Redesigning a minibinder for a Spiroplasma DeoR/GlpR regulator

The target is a DeoR/GlpR family DNA-binding transcription regulator from Spiroplasma, possibly just one domain of it.

Target sequence: MLEKNDVIFVGAGSTCEIFVTLIDKPIKIVTNSFRILQLAKDNPNVQYNVLFGGKLREKSQAFYGSFCEESLSLIQFSKVIFSANTIDKTGSVFKSNEEEARVELAALARVQVKILLADSMKFDKIGFFKFYDVKDASYLVTDRPEVIKQYYFNVKVI

Starting binder: MSEYERVVRFWLDEMGYELVSVEIPPEEEPPGKITLWNREKDEAIIIYFDEEGRELRRETYRRRR

This is the structural model for those sequences.
């Protein structure tokens, strides 16, 4: 999925955090998350990484707001890595906070390659704010692809 | 927690600035930088830091009125 020298946006969330620790190719990262910034700094394969600011949400340690959303235009990235709090049976993707979701939506609107990360414990649960649909993702990456493929035929499950 | 986060939070919480960005360059091309803006003063501050997050120098930019 990642290629050498990719410039990627990585959203907030623990699944995205694990993803960053596992990156094994030289890439550059754009994010709105303090936690992603720190993990990316500690991974020698991340050759450049930038956090765009705005308003800070303490609970998630992620920045949000129109300034953050607008800042995304300053760096060209080709892929978005993002996660969900929950995904229901219909493929609706939920976040706990609308304003954080809006930053991720702004990033998703700029790319063709959209990579949704979700472990199997996130599925078959209703959440608070629907912001995306599994069918609109390019890839759904999960720890149990055999089980998850039964529910989502129009997305590549890996 | 990292020194970058501590510095950013100080300026946001105590000094009334907004974060513009934190940039962390390739290991061979230090320093990193934190860019902050104060809307009321129309003032930007750039803090440069080493690999451990320690401040190396600081630049202040104000817009003329």
């Amino acid at each position: 999925m990642l290629e050498k020298n990719d410039v990627i946006f990585v959203g907030a969330g623990s699944t995205c955090e694990i993803f960053v620790t596992l990156i094994d190719k030289p890439i550059k990262i754009v994010t709105n998350s303090f936690r992603i910034l720190q993990l990316a700094k500690d991974n020698p394969n991340v050759q450049y990484n930038v956090l765009f600011g705005g308003k800070l949400r303490e609970k998630s340690q992620a920045f949000y707001g129109s300034f953050c959303e607008e800042s995304l235009s300053l760096i060209q990235f080709s892929k978005v890595i993002f996660s969900a709090n929950t995904i229901d049976k219909t493929g609706s993707v939920f976040k706990s906070n609308e304003e954080e979701a809006r930053v991720e939506l702004a990033a998703l609107a700029r790319v063709q390659v959209k990579i949704l990360l979700a472990d199997s414990m996130k599925f078959d649960k209703i959440g608070f704010f629907k912001f995306y649909d599994v069918k609109d993702a390019s890839y759904l990456v999960t720890d149990r692809p055999e089980v998850i493929k039964q529910y989502y035929f129009n997305v590549k499950v890996i | 927690m990292s020194e970058y986060e501590r510095v950013v939070r100080f300026w946001l919480d105590e000094m009334g600035y907004e974060l513009v960005s934190v940039e962390i360059p390739p290991e061979e091309e230090p320093p990193g930088k934190i860019t902050l803006w104060n809307r009321e003063k129309d003032e930007a501050i750039i803090i440069y830091f080493d690999e451990e997050g320690r401040e190396l120098r600081r630049e202040t930019y104000r817009r003329r009125r």

Nothing was measured in a lab: every structure and outcome here is a computer prediction.

The first candidate changed the binder with R9E, E23Q and E51G. R9 had formed a salt bridge with the target's E58, E23 had hydrogen-bonded to its Y48, and the backbone of E51 to its K41. Predicted affinity fell sharply, so the starting design remained the baseline. Q23 kept its contacts, but the salt bridge and backbone bond vanished, making the charge reversal and the flexible glycine the likelier culprits.

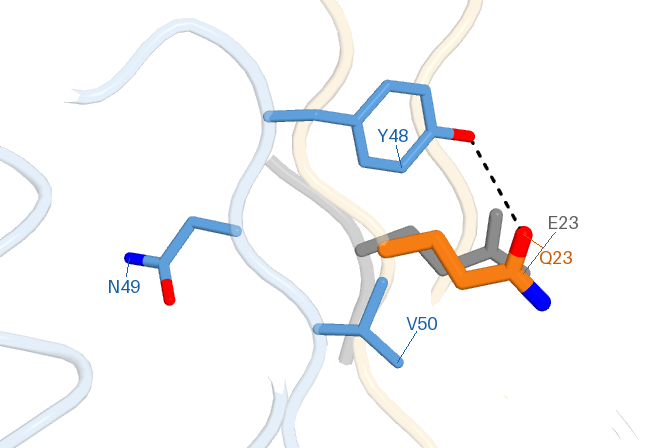
E23Q beside the target's Y48, N49 and V50, with the old side chain gray, the new one orange and target residues blue. Dashes in these pictures mark polar contacts in a single prediction; a bond that most other predictions lack is treated as absent in the text.

Next came E5M, L12Y, V20I and E23A, at positions touching the target's F34, F63, F67 and Y48, respectively. The calculation disfavored the set. M5 and I20 kept the same partners, while Y12 traded the target's F63 for L56 and A23 was too short to hold Y48. Either loss could have mattered.

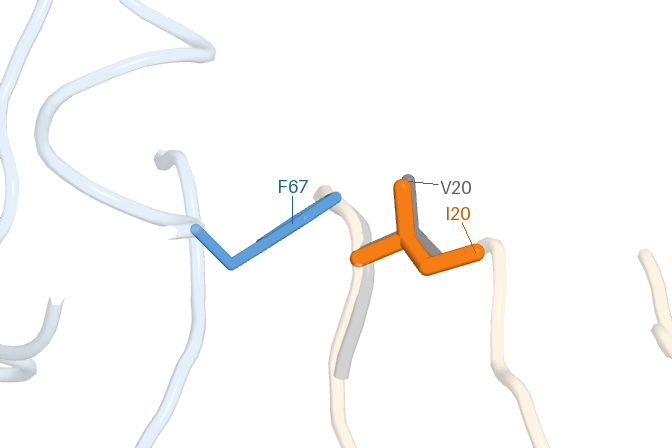
V20I next to the target's F67.

The third candidate combined E5Q, D13N, P26K and E51L. E5 had rested on the target's F34, D13 near its like-charged E58 and P26 against its Q47, while E51 bonded to its K41. This design was more likely to bind, by the model, and became the baseline. K26 hydrogen-bonded to the target backbone at A40, K41, N43, V46 and Q47. Exposed carbonyl oxygens at the end of a helix suit lysine's positive tip, which may explain the gain. However, Q5 also added a bond to the target's F34 backbone, and N13 removed a likely repulsion. The binder's L51 kept the existing backbone bond.

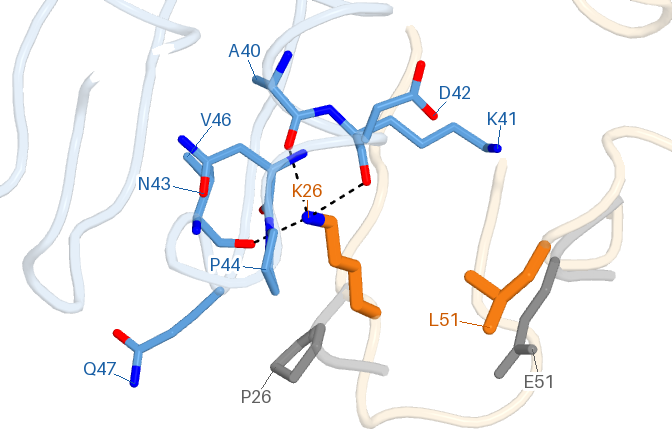
P26K and E51L with the target's A40 to P44, V46 and Q47.

Q5L, L19F, K26L and L51V followed. Q5, K26 and the binder's L51 had all bonded to the target backbone, and L19 had lain against the target's G53 and F63. The predicted effect was strongly negative, and the model could not place the binder with confidence. Leucine cannot make the side-chain hydrogen bonds of glutamine or lysine, though without a reliable structure that explanation is a guess.

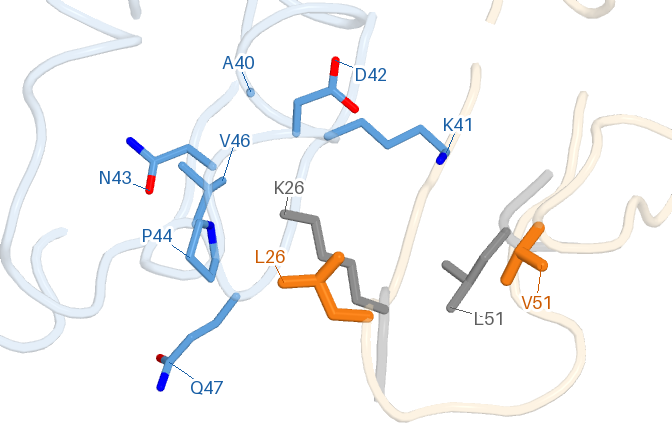
K26L and L51V with the target's A40 to P44, V46 and Q47.

Another candidate reworked the binder's helix with Q5W, R9N, L12Y and N13R. Q5 and L12 had touched the target's F34 and F63, R9 had paired with its E58, and N13 had only grazed that residue. The changes were predicted to be harmful. R13 took over the salt bridge and W5 spread onto the target's L56 and Q61, but the binder's Y4 lost the target's L37 and Q38. Bulkier side chains may have shifted the helix.

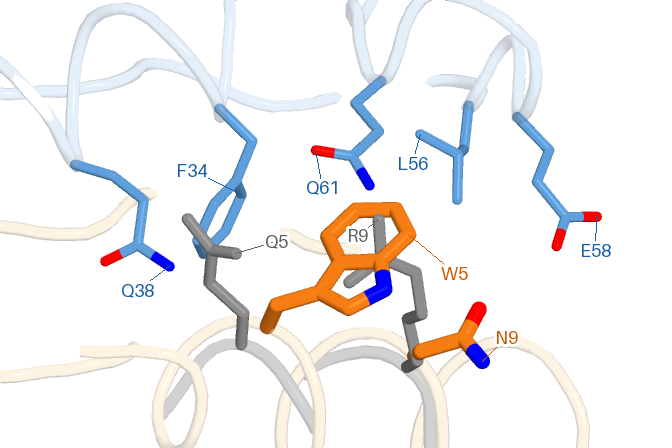
Q5W and R9N near the target's F34, Q38, L56, E58 and Q61.

S2W, Q5S and I24F altered a residue barely reaching the target's Q38, one bonded to its F34, and one nestled against its L37 and K41. Predicted affinity decreased. W2 found no new partner and S5 lost the hydrogen bond. F24 kept its contacts, but the binder's L51 let go of the target's K41, perhaps displaced by the larger ring.

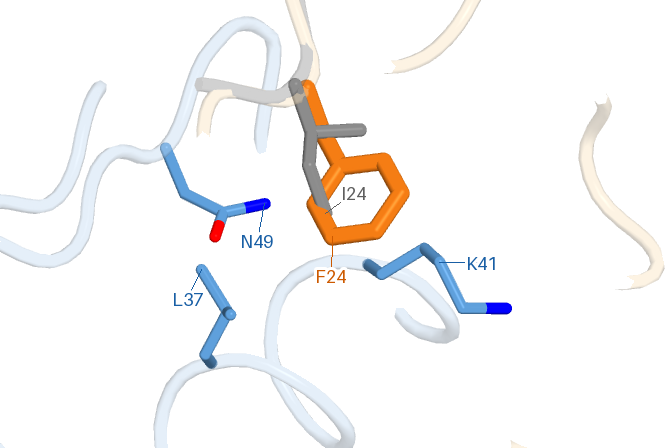
I24F among the target's L37, K41 and N49.

Then came Y4R, L19F, V20R and L51F. Y4 had touched the target's L37, Q38 and K41, L19 and V20 had covered its F63 and F67, and the binder's L51 had bonded to its K41. The model rated this design far less likely to bind and found no dependable placement for it. Putting charged arginines on largely hydrophobic contacts is one plausible cause.

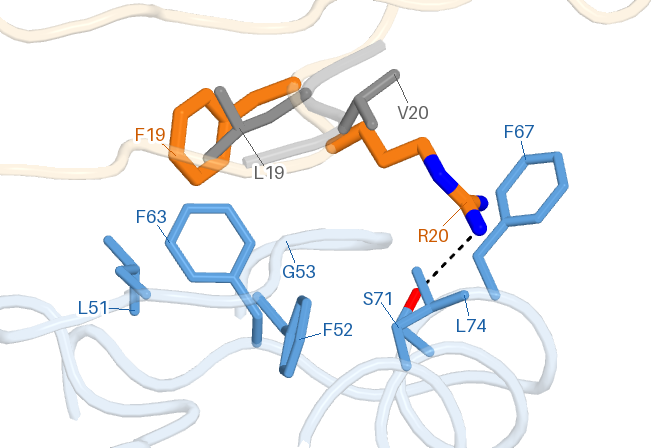
L19F and V20R with the target's L51 to G53, F63, F67, S71 and L74.

The eighth candidate carried Y4Q, V20Y and V22F. Y4 and V22 had shared the target's L37, and V20 had leaned on its F67. The calculation strongly disfavored it. The new rings reached further, Y20 to the target's L74 and F22 to its F34, but Q4 lost steady contact and K26 gave up some backbone bonds. The extra bulk may have disturbed the surrounding fit.

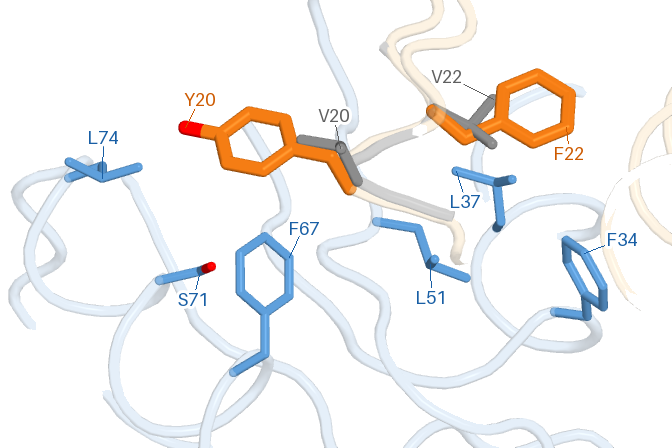
V20Y and V22F with the target's F34, L37, L51, F67, S71 and L74.

Y4F, W11F, P25A and K26S came next. Y4 had hydrogen-bonded to the target's Q38, P25 had touched its Y48, K26 had gripped its backbone, and W11 had no steady partner. The predicted effect was negative. F4 lacked the hydroxyl for that bond, and A25 and S26 hardly reached the target. Losing the lysine's network probably contributed.

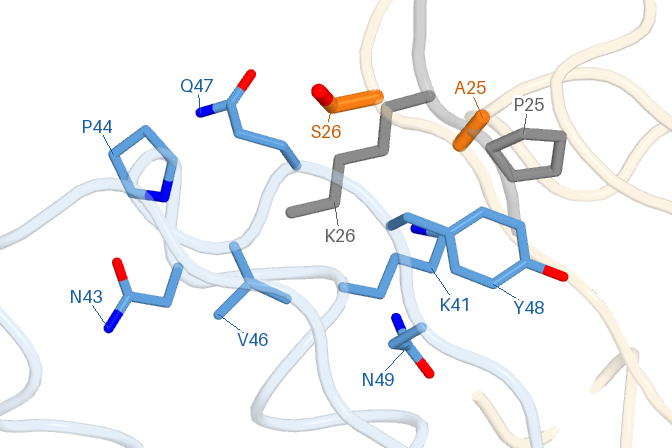
K26S and P25A beside the target's K41, N43, P44 and V46 to N49.

V8A, V20K, V22A and I24L replaced hydrophobic residues that had met the target's F34, F67, L37 and K41. Predicted affinity dropped steeply, and no trustworthy complex emerged. The alanines probably left gaps over the target's F34 and L37. Valine and isoleucine also favor strands, so replacing them may have weakened the binder strand that pairs with the target.

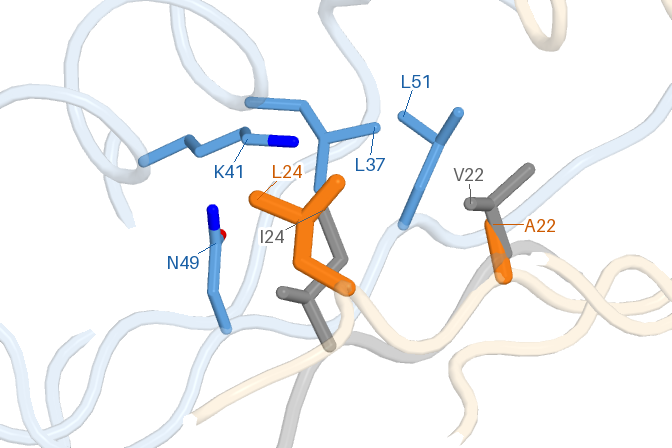
I24L and V22A with the target's L37, K41, N49 and L51.

The following candidate tried S2L, R9L, L19R and L51T. S2 had brushed the target's Q38, R9 had paired with its E58, L19 had covered its G53 and F63, and the binder's L51 had bonded to its K41. The set was predicted to be very harmful. L9 settled on the target's F34 and L56, but R19 swung over to its F67, which the binder's V20 abandoned. A charge in this hydrophobic patch seems the likeliest problem.

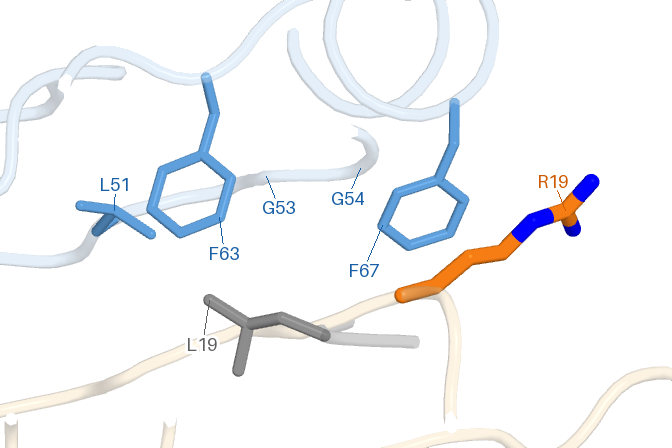
L19R near the target's L51, G53, G54, F63 and F67.

In the twelfth candidate, Y17F, V22I and P25D changed a residue with no steady target contact, one on the target's L37 and one on its Y48. Predicted affinity increased, and this became the baseline. I22 reached the target's F34 as well as L37 while keeping its backbone bond to the target's L51. F17 and D25 gained no partners, so the likeliest explanation is that one extra carbon filled space while preserving a strand-friendly branched shape.

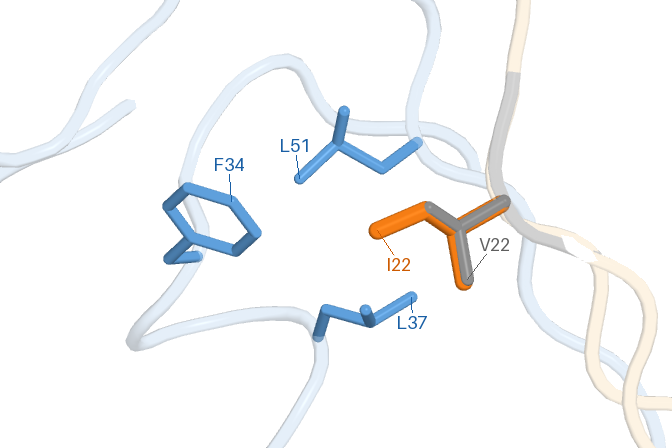
V22I with the target's F34, L37 and L51.

Q5F, V8L, I22F and K26L then replaced the binder's Q5, V8 and I22, all on the target's F34, along with its backbone-gripping lysine. By the model, binding became much less likely. F5, L8 and F22 each touched more of the target, yet L26 lost the lysine's side-chain bonds and Y4 lost its bond to the target's Q38. Added hydrophobic contact apparently could not replace those polar anchors.

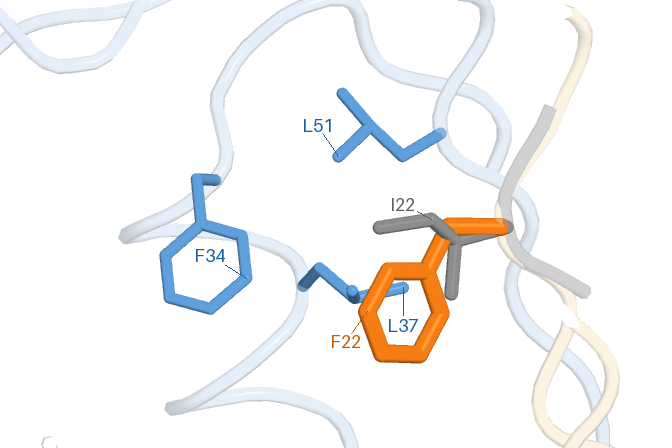
I22F with the target's F34, L37 and L51.

R9E, I22F, I24A and E27N were tested together. R9 had paired with the target's E58, I22 and I24 had shared its L37, and E27 had skimmed its Q47. The predicted effect was heavily negative. The salt bridge disappeared, and A24 kept only its backbone bond, probably leaving a hollow. F22 again coincided with Y4 losing its bond to the target's Q38, which suggests crowding.

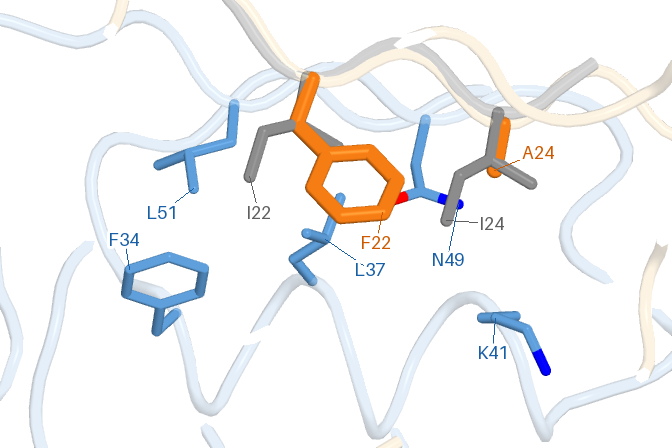
I22F and I24A with the target's F34, L37, K41, N49 and L51.

Next were Y4L, R9K, S21D and E27D. Y4 had touched the target's F34, L37 and Q38, R9 its E58, S21 its F52, and E27, faintly, its Q47. The set was predicted to be harmless but no real help, so the baseline stayed. L4 lost most of its contact, while K9 kept the salt bridge and added the target's L56 and Q61. The two may have offset each other.

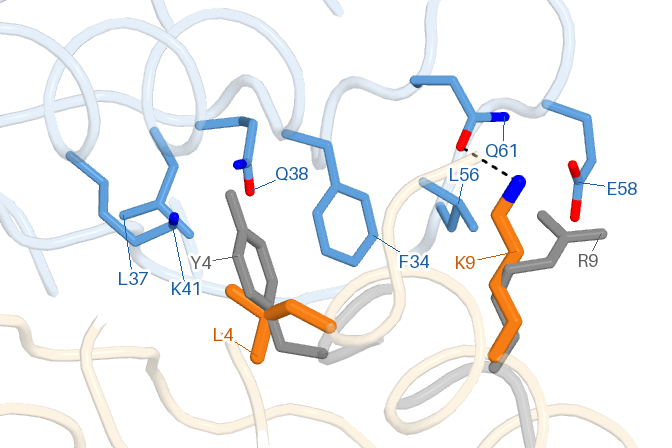
R9K and Y4L with the target's F34, L37, Q38, K41, L56, E58 and Q61.

The sixteenth candidate made E3Q, R9L, E40R and R54Y. Of these binder residues, only R9 had a steady partner, the target's E58. The calculation favored the result, which became the baseline. L9 lay on the target's F34, while S2 and Q5 gained hydrogen bonds to its Q38 and F34. Covering the ring may have been worth more than an exposed salt bridge. Still, R9L had also appeared in a disfavored set, and the other changes could have acted indirectly.

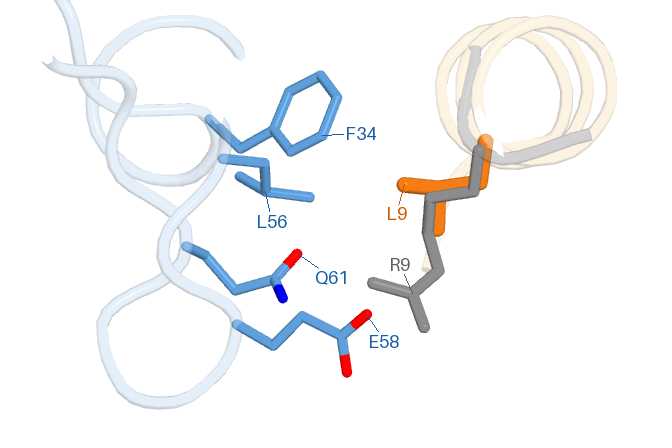
R9L near the target's F34, L56, E58 and Q61.

V8S, L9W and L51F followed. V8 and L9 had both touched the target's F34, and the binder's L51 had bonded to its K41. Predicted affinity went down. F51 added contact with the target's K41, but W9 left its F34, and Y4 and Q5 lost their bonds to Q38 and F34. A polar serine and a bulky tryptophan probably seated the helix less well.

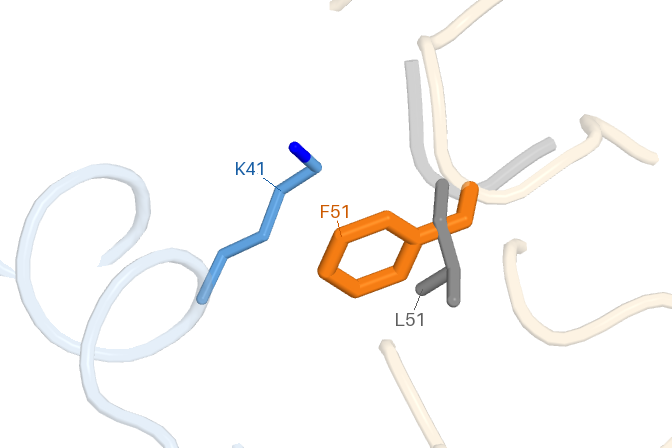
L51F beside the target's K41.

Y4Q, S21G, E23Q and I24F changed residues touching the target's Q38, F52, Y48 and L37, respectively. This design was far less likely to bind, according to the model. Q23 and F24 held their main contacts, but Q4 and G21 barely reached the target. Glycine may also have loosened the binder's strand.

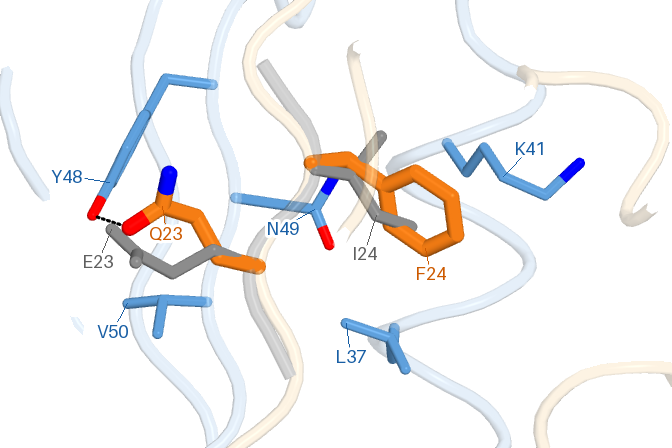
I24F and E23Q with the target's L37, K41 and Y48 to V50.

Another candidate combined L9V, K26E and E27F. L9 had rested on the target's F34, K26 had bonded to its backbone around K41 to Q47, and E27 had grazed its Q47. The changes were predicted to be severely harmful. V9 made no steady contact, and E26, like F27, held only the target's Q47. A negative side chain would be expected to repel the carbonyl oxygens that suited lysine.

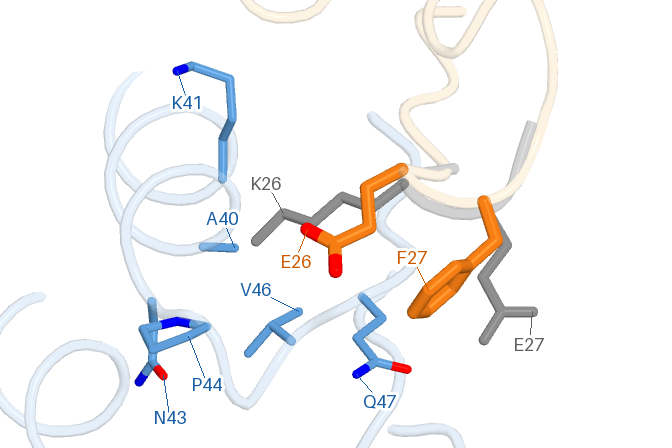
K26E and E27F with the target's A40, K41, N43, P44, V46 and Q47.

The best design overall was the sixteenth candidate, with a confidently modelled interface and a far better predicted chance of binding than the start. It carried E5Q, D13N, P26K and E51L, then Y17F, V22I and P25D, then E3Q, R9L, E40R and R54Y.

Final binder: MSQYQRVVLFWLNEMGFELVSIEIDKEEEPPGKITLWNRRKDEAIIIYFDLEGYELRRETYRRRR

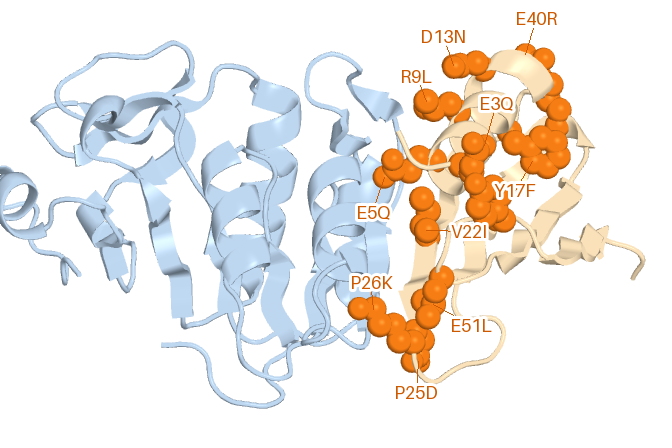
The final complex, with the target pale blue, the binder pale orange and side chains that differ from the start as orange spheres.

Every change came in a group, so the lessons for single positions are inferences. The predictions favor a binder strand whose backbone pairs with the target's G53, L51 and N49, with valine at binder position 20 and isoleucines at 22 and 24 covering the target's F67, F34 and L37. They also favor lysine at binder position 26, reaching the target backbone at K41, N43 and V46. Every candidate that replaced it fared worse.

On the binder's helix, the predictions favor Q5, V8 and L9 around the target's F34, and L12 joining the strand's L19 on the target's F63. Tyrosine suits binder position 4, where it bonds to the target's Q38, although leucine was tolerated in one set. The salt bridge to the target's E58 appears optional. The calculations argue against acids at binder positions 9 and 26, arginine or lysine at 19 and 20, phenylalanine or alanine at 22 and 24, and bulky side chains that gain contact at the cost of existing hydrogen bonds.